# Side-chain changes in a minibinder against a YdeI/OmpD-associated protein

The starting design was an 88-residue minibinder, modelled with its fifth strand and its helix lying against the target, a YdeI/OmpD-associated family protein from an unclassified Zunongwangia, or possibly one domain of it.

Target sequence: MLKYVAEATANQKLGAIVKPEISKQLILPPELKDLFKKDEELKKDFAKLPDCKQREYGEYIIEAKKESTKQRRLEKIIPLIKKGVGLNDHYRKT

Starting binder: EIKIKELKFGPNPEYLAIVYRKKNGKLYRFNIESREEGKDKYKVKFYVFKLNKNGKFYSPSISTRYLDGEPTEQFIRDKMDDIIDDIQ

Here is the predicted structure of the unmutated complex.
């Protein structure tokens, strides 16, 4: 088993950076759209989330390669959405 | 067994770790890149390689996760398992 250790240099900001305006569209997978058709309250809970968390959930479902994985991930995110949290918020200690 | 090492380089802290994971008789290599994208927000990329019959790792796939706060070992371990379950 190989172990790698490297040290990053200190973070430095180098002047202003002009970023192009990029419209970050929420990609809503069909499986999630179907779920919202069946559960309007879940749809409302999802819509209350910040855009970044909505994108997290959509990407999580889209990324799944197997249909069985898509279904397990759908079941996993429902209670998280109802709690108003993002996919990985529970790892944050606050 | 999973061992996570944090590797930092570049002007923003970037973490690169290489982790080997064996599950169900198959060996996987994860190259894990973690980058802060703003105040206390991290984007973590998992590059997943499979071992082919010639003993070489090939055709990485990428899985991305987002986290508020620095990635913990538990987060990394959980996501590697989640990824492996999808590609078995």
């Amino acid at each position: 088993m190989l172990k790698y250790v490297a040290e990053a240099t200190a973070n430095q900001k180098l002047g202003a950076i002009v970023k192009p305006e990029i419209s970050k569209q929420l990609i809503l997978p069909p499986e999630l759209k179907d779920l919202f058709k069946k559960d309007e309250e879940l749809k409302k809970d999802f819509a209350k989330l910040p855009d970044c968390k909505q994108r997290e959930y959509g990407e999580y479902i889209i990324e799944a390669k197997k249909e069985s994985t898509k279904q397990r991930r759908l079941e996993k995110i429902i209670p998280l959405i109802k709690k108003g949290v993002g996919l990985n918020d529970h790892y944050r200690k606050t | 067994e999973i061992k996570i090492k944090e590797l930092k380089f570049g002007p923003n802290p970037e973490y690169l770790a290489i982790v080997y994971r064996k599950k169900n008789g198959k060996l996987y290599r994860f190259n894990i890149e973690s980058r802060e994208e703003g105040k206390d927000k991290y984007k973590v990329k998992f590059y997943v390689f499979k071992l082919n019959k010639n003993g070489k790792f090939y055709s990485p796939s990428i899985s991305t996760r987002y986290l508020d706060g620095e990635p913990t070992e538990q987060f990394i371990r959980d996501k590697m398992d989640d990824i492996i379950d999808d590609i078995q």

Along that strand, Ser63, Thr64 and Arg65 made polar contacts with target Glu63, while Tyr66 reached target Glu56, Glu59 and Asn88. The binder's helix gathered around target Tyr91, then continued past target Tyr60 and Arg73 to the loop holding target Lys65 and Lys66.

All structures and binding outcomes here came from computational prediction, and none was measured. Each step altered the best binder so far, called the incumbent, and was compared with it.

## Step 1: Positions 67, 75 and 82

Histidine in place of Leu67, tryptophan in place of Phe75 and tyrosine in place of Asp82 were together computed to be strongly unfavorable. Leu67 on the fifth strand and Phe75 on the helix had rested against target Asn88 and Tyr91. Asp82, also helical, had hydrogen-bonded to target Tyr60 and formed a salt bridge with Arg73, which neutral tyrosine could not keep. The variant could not be placed reliably, and the starting design stayed.

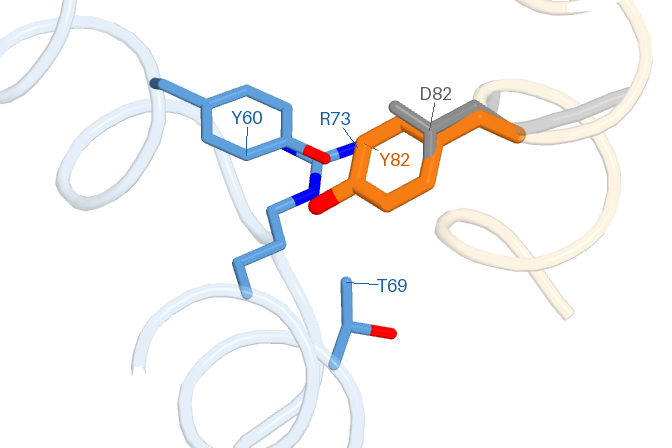
Tyrosine in place of Asp82, laid onto the earlier pose near target Tyr60, Thr69 and Arg73, with the old side chain gray, the new one orange and target residues blue. The close-ups each come from a single predicted structure, whose polar contacts are dashed; the text goes by what most predictions agree on, which may be fewer bonds.

## Step 2: Positions 61, 75 and 86

With glutamate in place of Ser61, leucine in place of Phe75 and asparagine in place of Asp86, the binder ranked far worse and was dropped. Ser61, on the fifth strand, had only grazed target Lys65. Asp86, on the helix, had hydrogen-bonded to target Thr69 and the backbone of Lys65 and Lys66. Losing its charge or the ring at 75 may have mattered, but no dependable pose emerged.

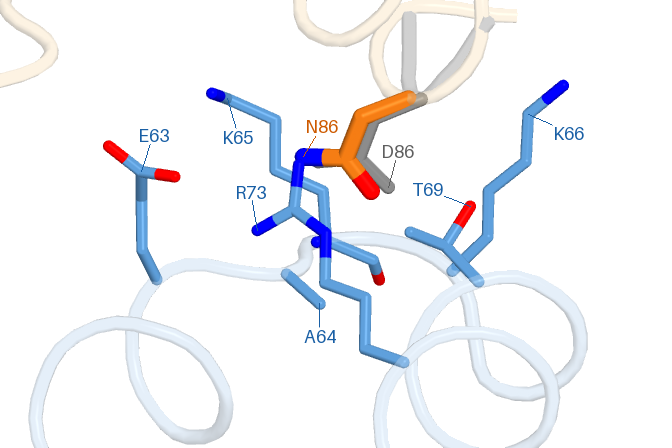
Asparagine in place of Asp86, laid onto the earlier pose near target Lys65, Lys66 and Thr69.

## Step 3: Positions 1, 75 and 78

Leucine in place of Glu1, tryptophan in place of Phe75 and glutamate in place of Asp78 were predicted to weaken binding greatly, and were discarded. Terminal Glu1 had no stable partner, whereas helical Asp78 had packed against and hydrogen-bonded to target Tyr91. Enlarging both helix residues may have crowded that tyrosine, although the modelled complex was too uncertain to tell.

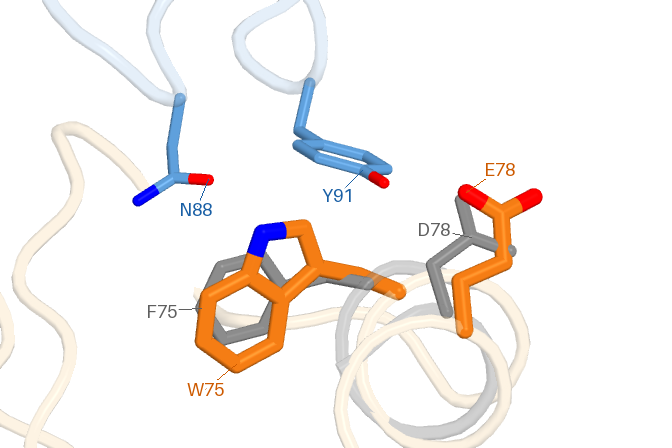
Tryptophan in place of Phe75 and glutamate in place of Asp78, laid onto the earlier pose beside target Asn88 and Tyr91.

## Step 4: Positions 8 and 67

The calculation heavily disfavored arginine in place of Lys8 with phenylalanine in place of Leu67, so neither was kept. The first was a conservative change in a loop without lasting target contact. Suspicion therefore fell on the rigid ring at 67, which may not have fitted beside target Asn88 and Tyr91, though no credible pose was available to check.

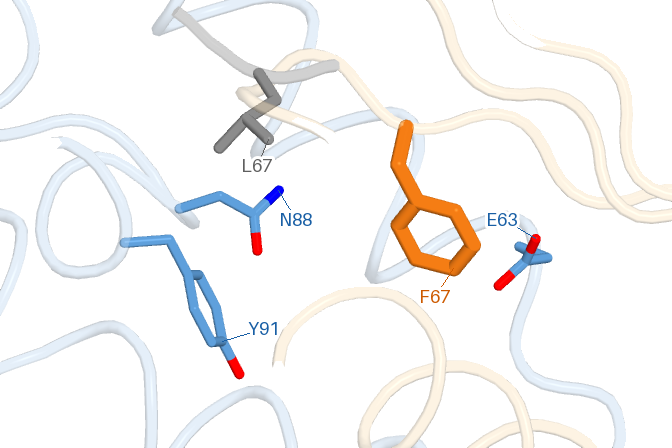
Phenylalanine in place of Leu67, laid onto the earlier pose near target Glu63, Asn88 and Tyr91.

## Step 5: Positions 13 and 86

Tyrosine in place of Pro13 and threonine in place of Asp86 were expected to hurt badly, and the incumbent stood. Threonine, like asparagine earlier, lacked the carboxylate that suited the backbone amides of target Lys65 and Lys66. Pro13 had no steady contact but may have shaped its own loop, so the loss of a reliable pose could reflect either change.

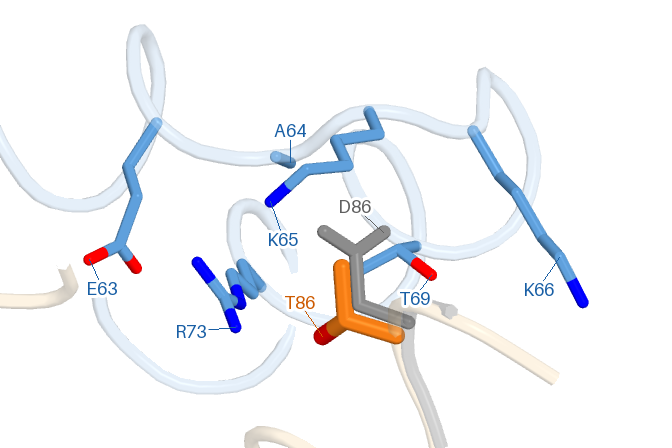
Threonine in place of Asp86, laid onto the earlier pose near target Lys65, Lys66 and Thr69.

## Step 6: Position 88

Glycine in place of Gln88 ranked better and gave a new incumbent. This last residue of the binder had shared a backbone hydrogen bond with target Lys66, which glycine merely brushed. The pose shifted, and the contacts offered no clear reason for the gain.

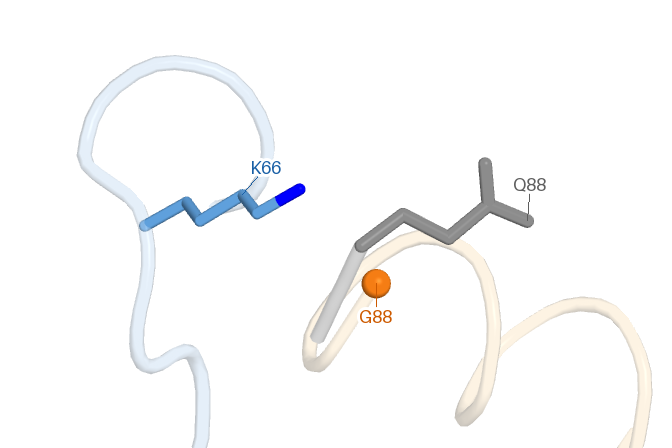
Glycine in place of Gln88 near target Lys66, with the old binder laid onto the new pose.

## Step 7: Positions 5 and 79

Leucine in place of Lys5 and methionine in place of Lys79 were predicted to strengthen binding, and both were carried forward. Loop position 5 had no steady partner either way. On the helix, Lys79 had hydrogen-bonded to target Asn88 and packed on Tyr91, but lay close to the like charge of target Lys76. Methionine gave up the hydrogen bond and kept the packing, plausibly relieving repulsion. As the binder resettled, Leu67 packed against target Tyr91 and Asp82 against Tyr60, while Asp68 lost a salt bridge to target Lys53.

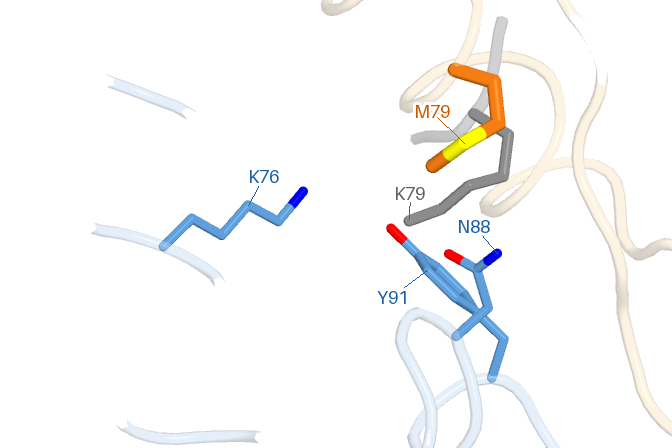
Methionine in place of Lys79 beside target Lys76, Asn88 and Tyr91.

## Step 8: Positions 11, 12, 43 and 73

Glutamine in place of Pro11, arginine in place of Asn12, tyrosine in place of Lys43 and tryptophan in place of Glu73 were computed to be roughly neutral, and were not adopted. The first three, in a loop and the third strand, stayed uninvolved. On the helix, tryptophan packed against target Tyr4, which glutamate had hardly reached. That gain was perhaps offset when Thr64 lost its backbone hydrogen bond with target Glu63.

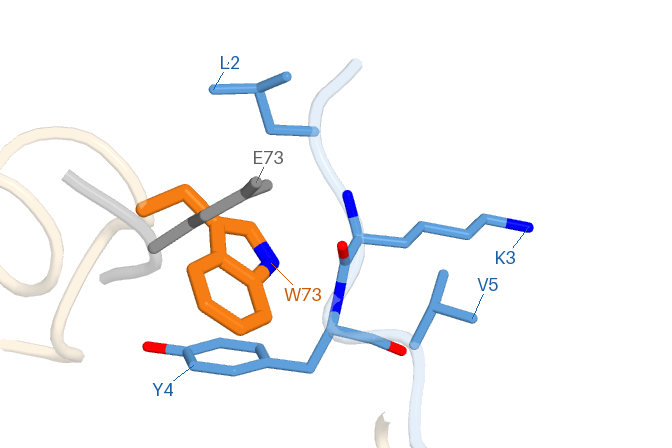
Tryptophan in place of Glu73 near target Leu2, Lys3, Tyr4 and Val5.

## Step 9: Positions 12 and 77

The ranking hardly moved with histidine in place of Asn12 and lysine in place of Arg77, leaving the incumbent as it was. The loop histidine made only glancing contact with target Lys13, and helix position 77 engaged the target with neither side chain. Both seemed too peripheral to matter much.

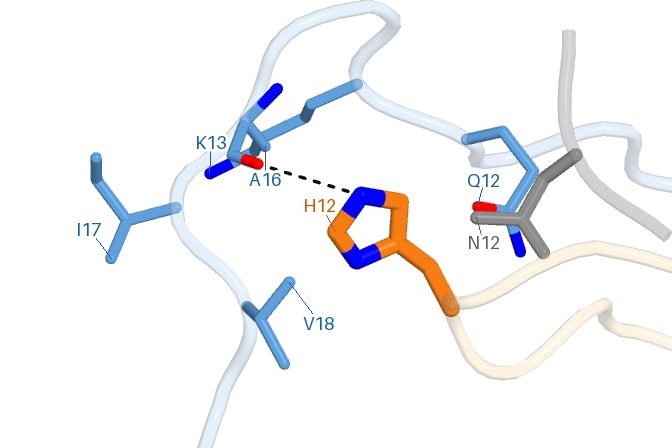
Histidine in place of Asn12 near target Gln12 and Lys13, with the old binder laid onto the new pose.

## Step 10: Position 17

Tyrosine in place of Ala17 was expected neither to help nor to hurt, and was left behind. Like alanine, the larger side chain on the first strand found no lasting partner. The pose moved and Asp82 stopped packing on target Tyr60, at no evident cost.

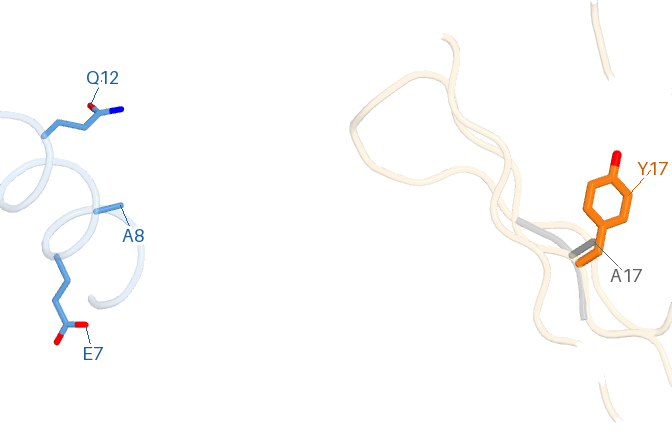
Tyrosine in place of Ala17 near target Glu7, Ala8 and Gln12.

## Step 11: Positions 1, 62, 68 and 69

The calculation favored serine in place of Glu1, arginine in place of Ile62, proline in place of Asp68 and serine in place of Gly69, and all four entered the incumbent. Positions 1 and 62 stayed out of the interface. In the loop between the fifth strand and the helix, Asp68 had formed a salt bridge with target Arg92 but sat near the like charge of Asp89. Neutral proline packed against both, and Ser69 added a hydrogen bond to the backbone of target Tyr91, although Leu67 lost its packing on that residue. Less repulsion and a stiffer loop were plausible reasons, but no change was tested alone.

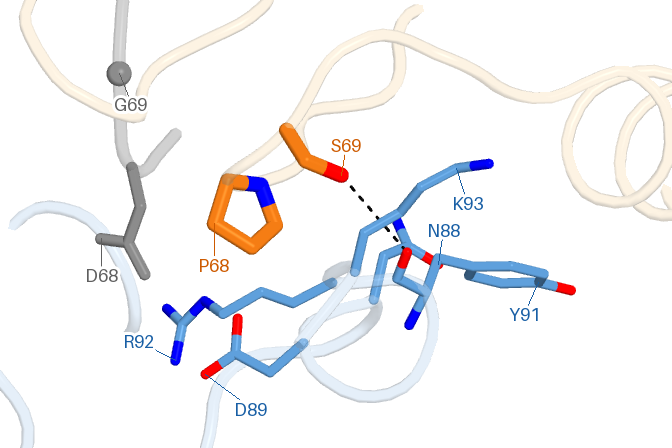
Proline in place of Asp68 and serine in place of Gly69 beside target Asp89, Tyr91 and Arg92.

## Step 12: Position 63

Alanine in place of Ser63 ranked about the same and was not retained. It removed a hydrogen bond from the fifth strand to target Glu63, leaving only faint contact, which suggested that this bond contributed little.

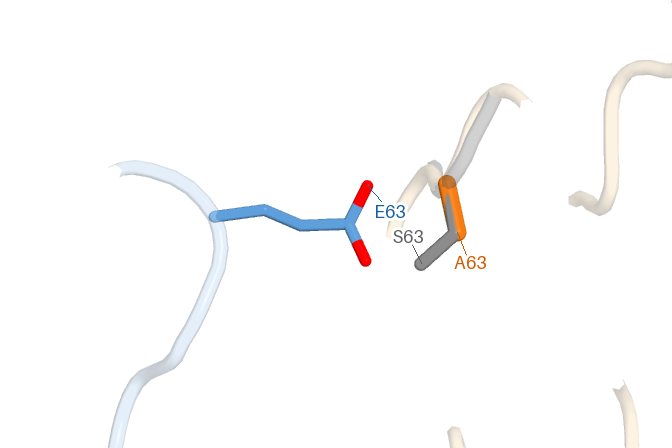
Alanine in place of Ser63 near target Glu63, with the old binder laid onto the new pose.

## Step 13: Positions 8, 67 and 88

Threonine in place of Lys8, valine in place of Leu67 and glutamine in place of Gly88 were computed to be favorable, and this variant became the incumbent. Position 8 remained unengaged, and valine, like leucine by then, only skimmed target Asn88 and Tyr91. The restored Gln88 regained its backbone hydrogen bond with target Lys66, so the earlier advantage of glycine may have depended on context. In the shifted pose, binder Asp40 gained a salt bridge with target Arg92, while Tyr66 lost its hydrogen bond to target Glu59. No single change could be credited.

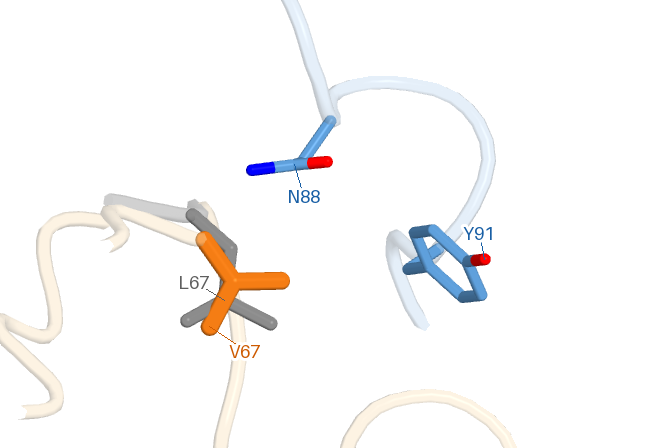
Valine in place of Leu67 near target Asn88 and Tyr91, with the old binder laid onto the new pose.

## Step 14: Positions 3, 16, 63 and 67

Phenylalanine in place of Lys3, valine in place of Leu16, tyrosine in place of Ser63 and leucine in place of Val67 were predicted to weaken binding, and were rejected. Loop position 3 and strand position 16 had no stable contacts, and 67 remained marginal. Tyr63 traded serine's hydrogen bond to target Glu63 for packing, and hydrogen-bonded to target Lys65. Its bulk may have displaced the binder, since Ser69 no longer packed on target Lys93, nor Ile87 on Lys65.

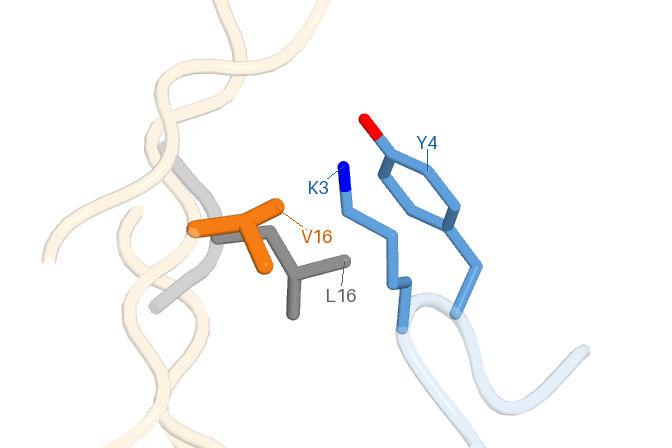
Valine in place of Leu16 near target Lys3 and Tyr4, with the old binder laid onto the new pose.

## Step 15: Position 82

Lysine in place of Asp82 was strongly disfavored by the calculation and set aside. No trustworthy pose remained. Aspartate had paired with target Arg73 and hydrogen-bonded to Tyr60, so lysine probably turned attraction into repulsion. This lone change, consistent with the earlier tyrosine variant, pointed to a need for the acid.

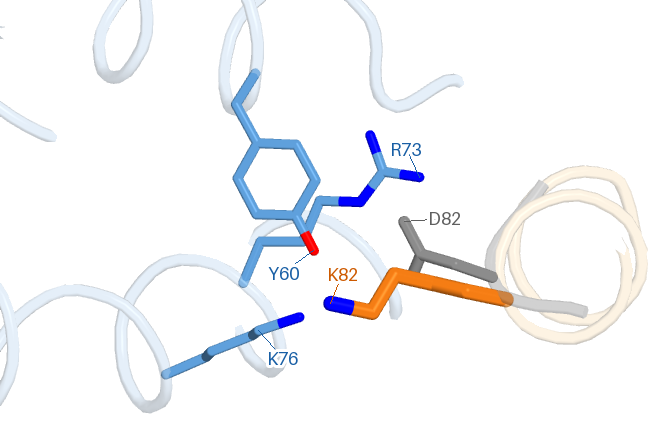
Lysine in place of Asp82, laid onto the earlier pose near target Tyr60, Arg73 and Lys76.

## Step 16: Positions 67 and 72

Isoleucine in place of Val67 with lysine in place of Thr72 ranked far worse, and the incumbent remained. Thr72, in the loop before the helix, had packed against target Lys93, where another lysine might be repelled. Isoleucine also added bulk near target Asn88 and Tyr91. With the complex so uncertain, the two effects could not be separated.

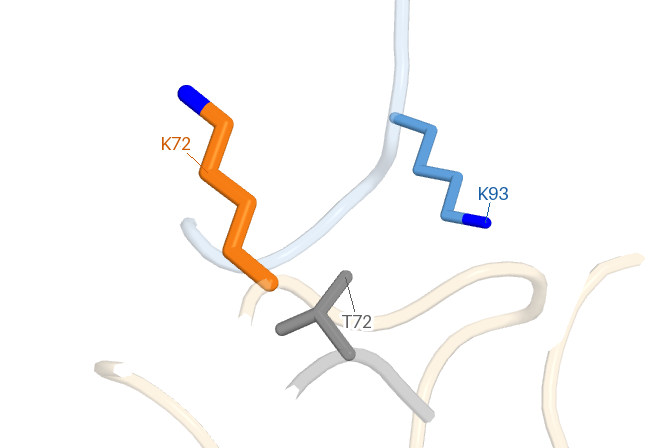
Lysine in place of Thr72, laid onto the earlier pose near target Lys93.

## Step 17: Position 5

Lysine in place of Leu5 left predicted binding essentially unchanged, so leucine stayed. The reversal removed packing that this loop residue had by then acquired against target Ala6. Its small effect suggested that Met79 had been the more useful change in step 7.

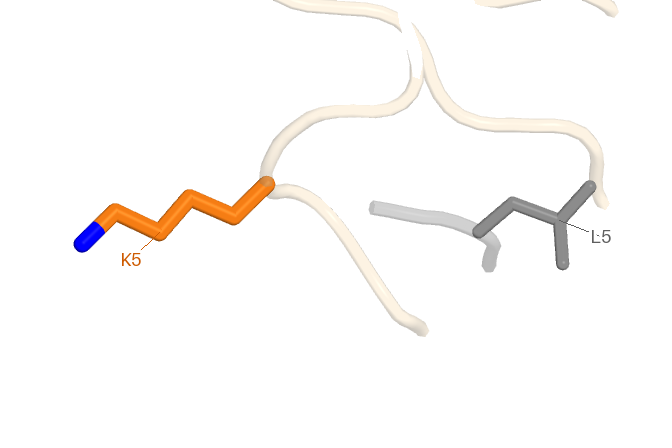
Lysine in place of Leu5, with the old binder laid onto the new pose and no target residue near enough to draw.

## What the predictions favored

The best design came from step 13. It ranked far better than the start, with a confidently predicted interface, and carried Ser1, Leu5, Thr8, Arg62, Val67, Pro68, Ser69 and Met79 as its changes.

Final binder: SIKILELTFGPNPEYLAIVYRKKNGKLYRFNIESREEGKDKYKVKFYVFKLNKNGKFYSPSRSTRYVPSEPTEQFIRDMMDDIIDDIQ

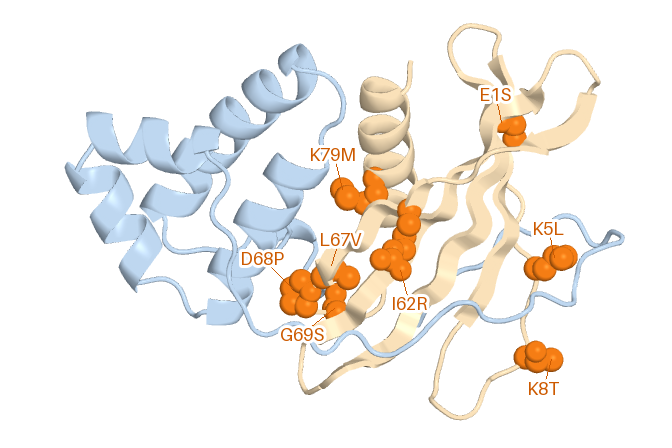
The final complex, with the target pale blue, the binder pale orange and side chains that differ from the start as orange spheres.

The predictions favored an acid at binder position 82, facing target Tyr60 and Arg73. With less certainty, since they were only changed in combination, they favored Asp86 against the target's Lys65 and Lys66 backbone, and Phe75 and Asp78 around target Tyr91. Uncharged side chains appeared to suit places near target charges: methionine at 79, and proline followed by serine at 68 and 69. Arg65 and Tyr66 held the strand against target Glu63, Tyr60, Glu56 and Asn88, but were never varied.

The clearest thing to avoid was a positive charge at 82. Lysine at 72, rings at 63 or 67, and replacements for Phe75 or Asp86 all appeared only in variants that ranked worse, so the calculations leaned toward a small residue at 63 and a compact aliphatic one at 67. Added bulk at the margins, as at 17 and 73, brought no predicted benefit.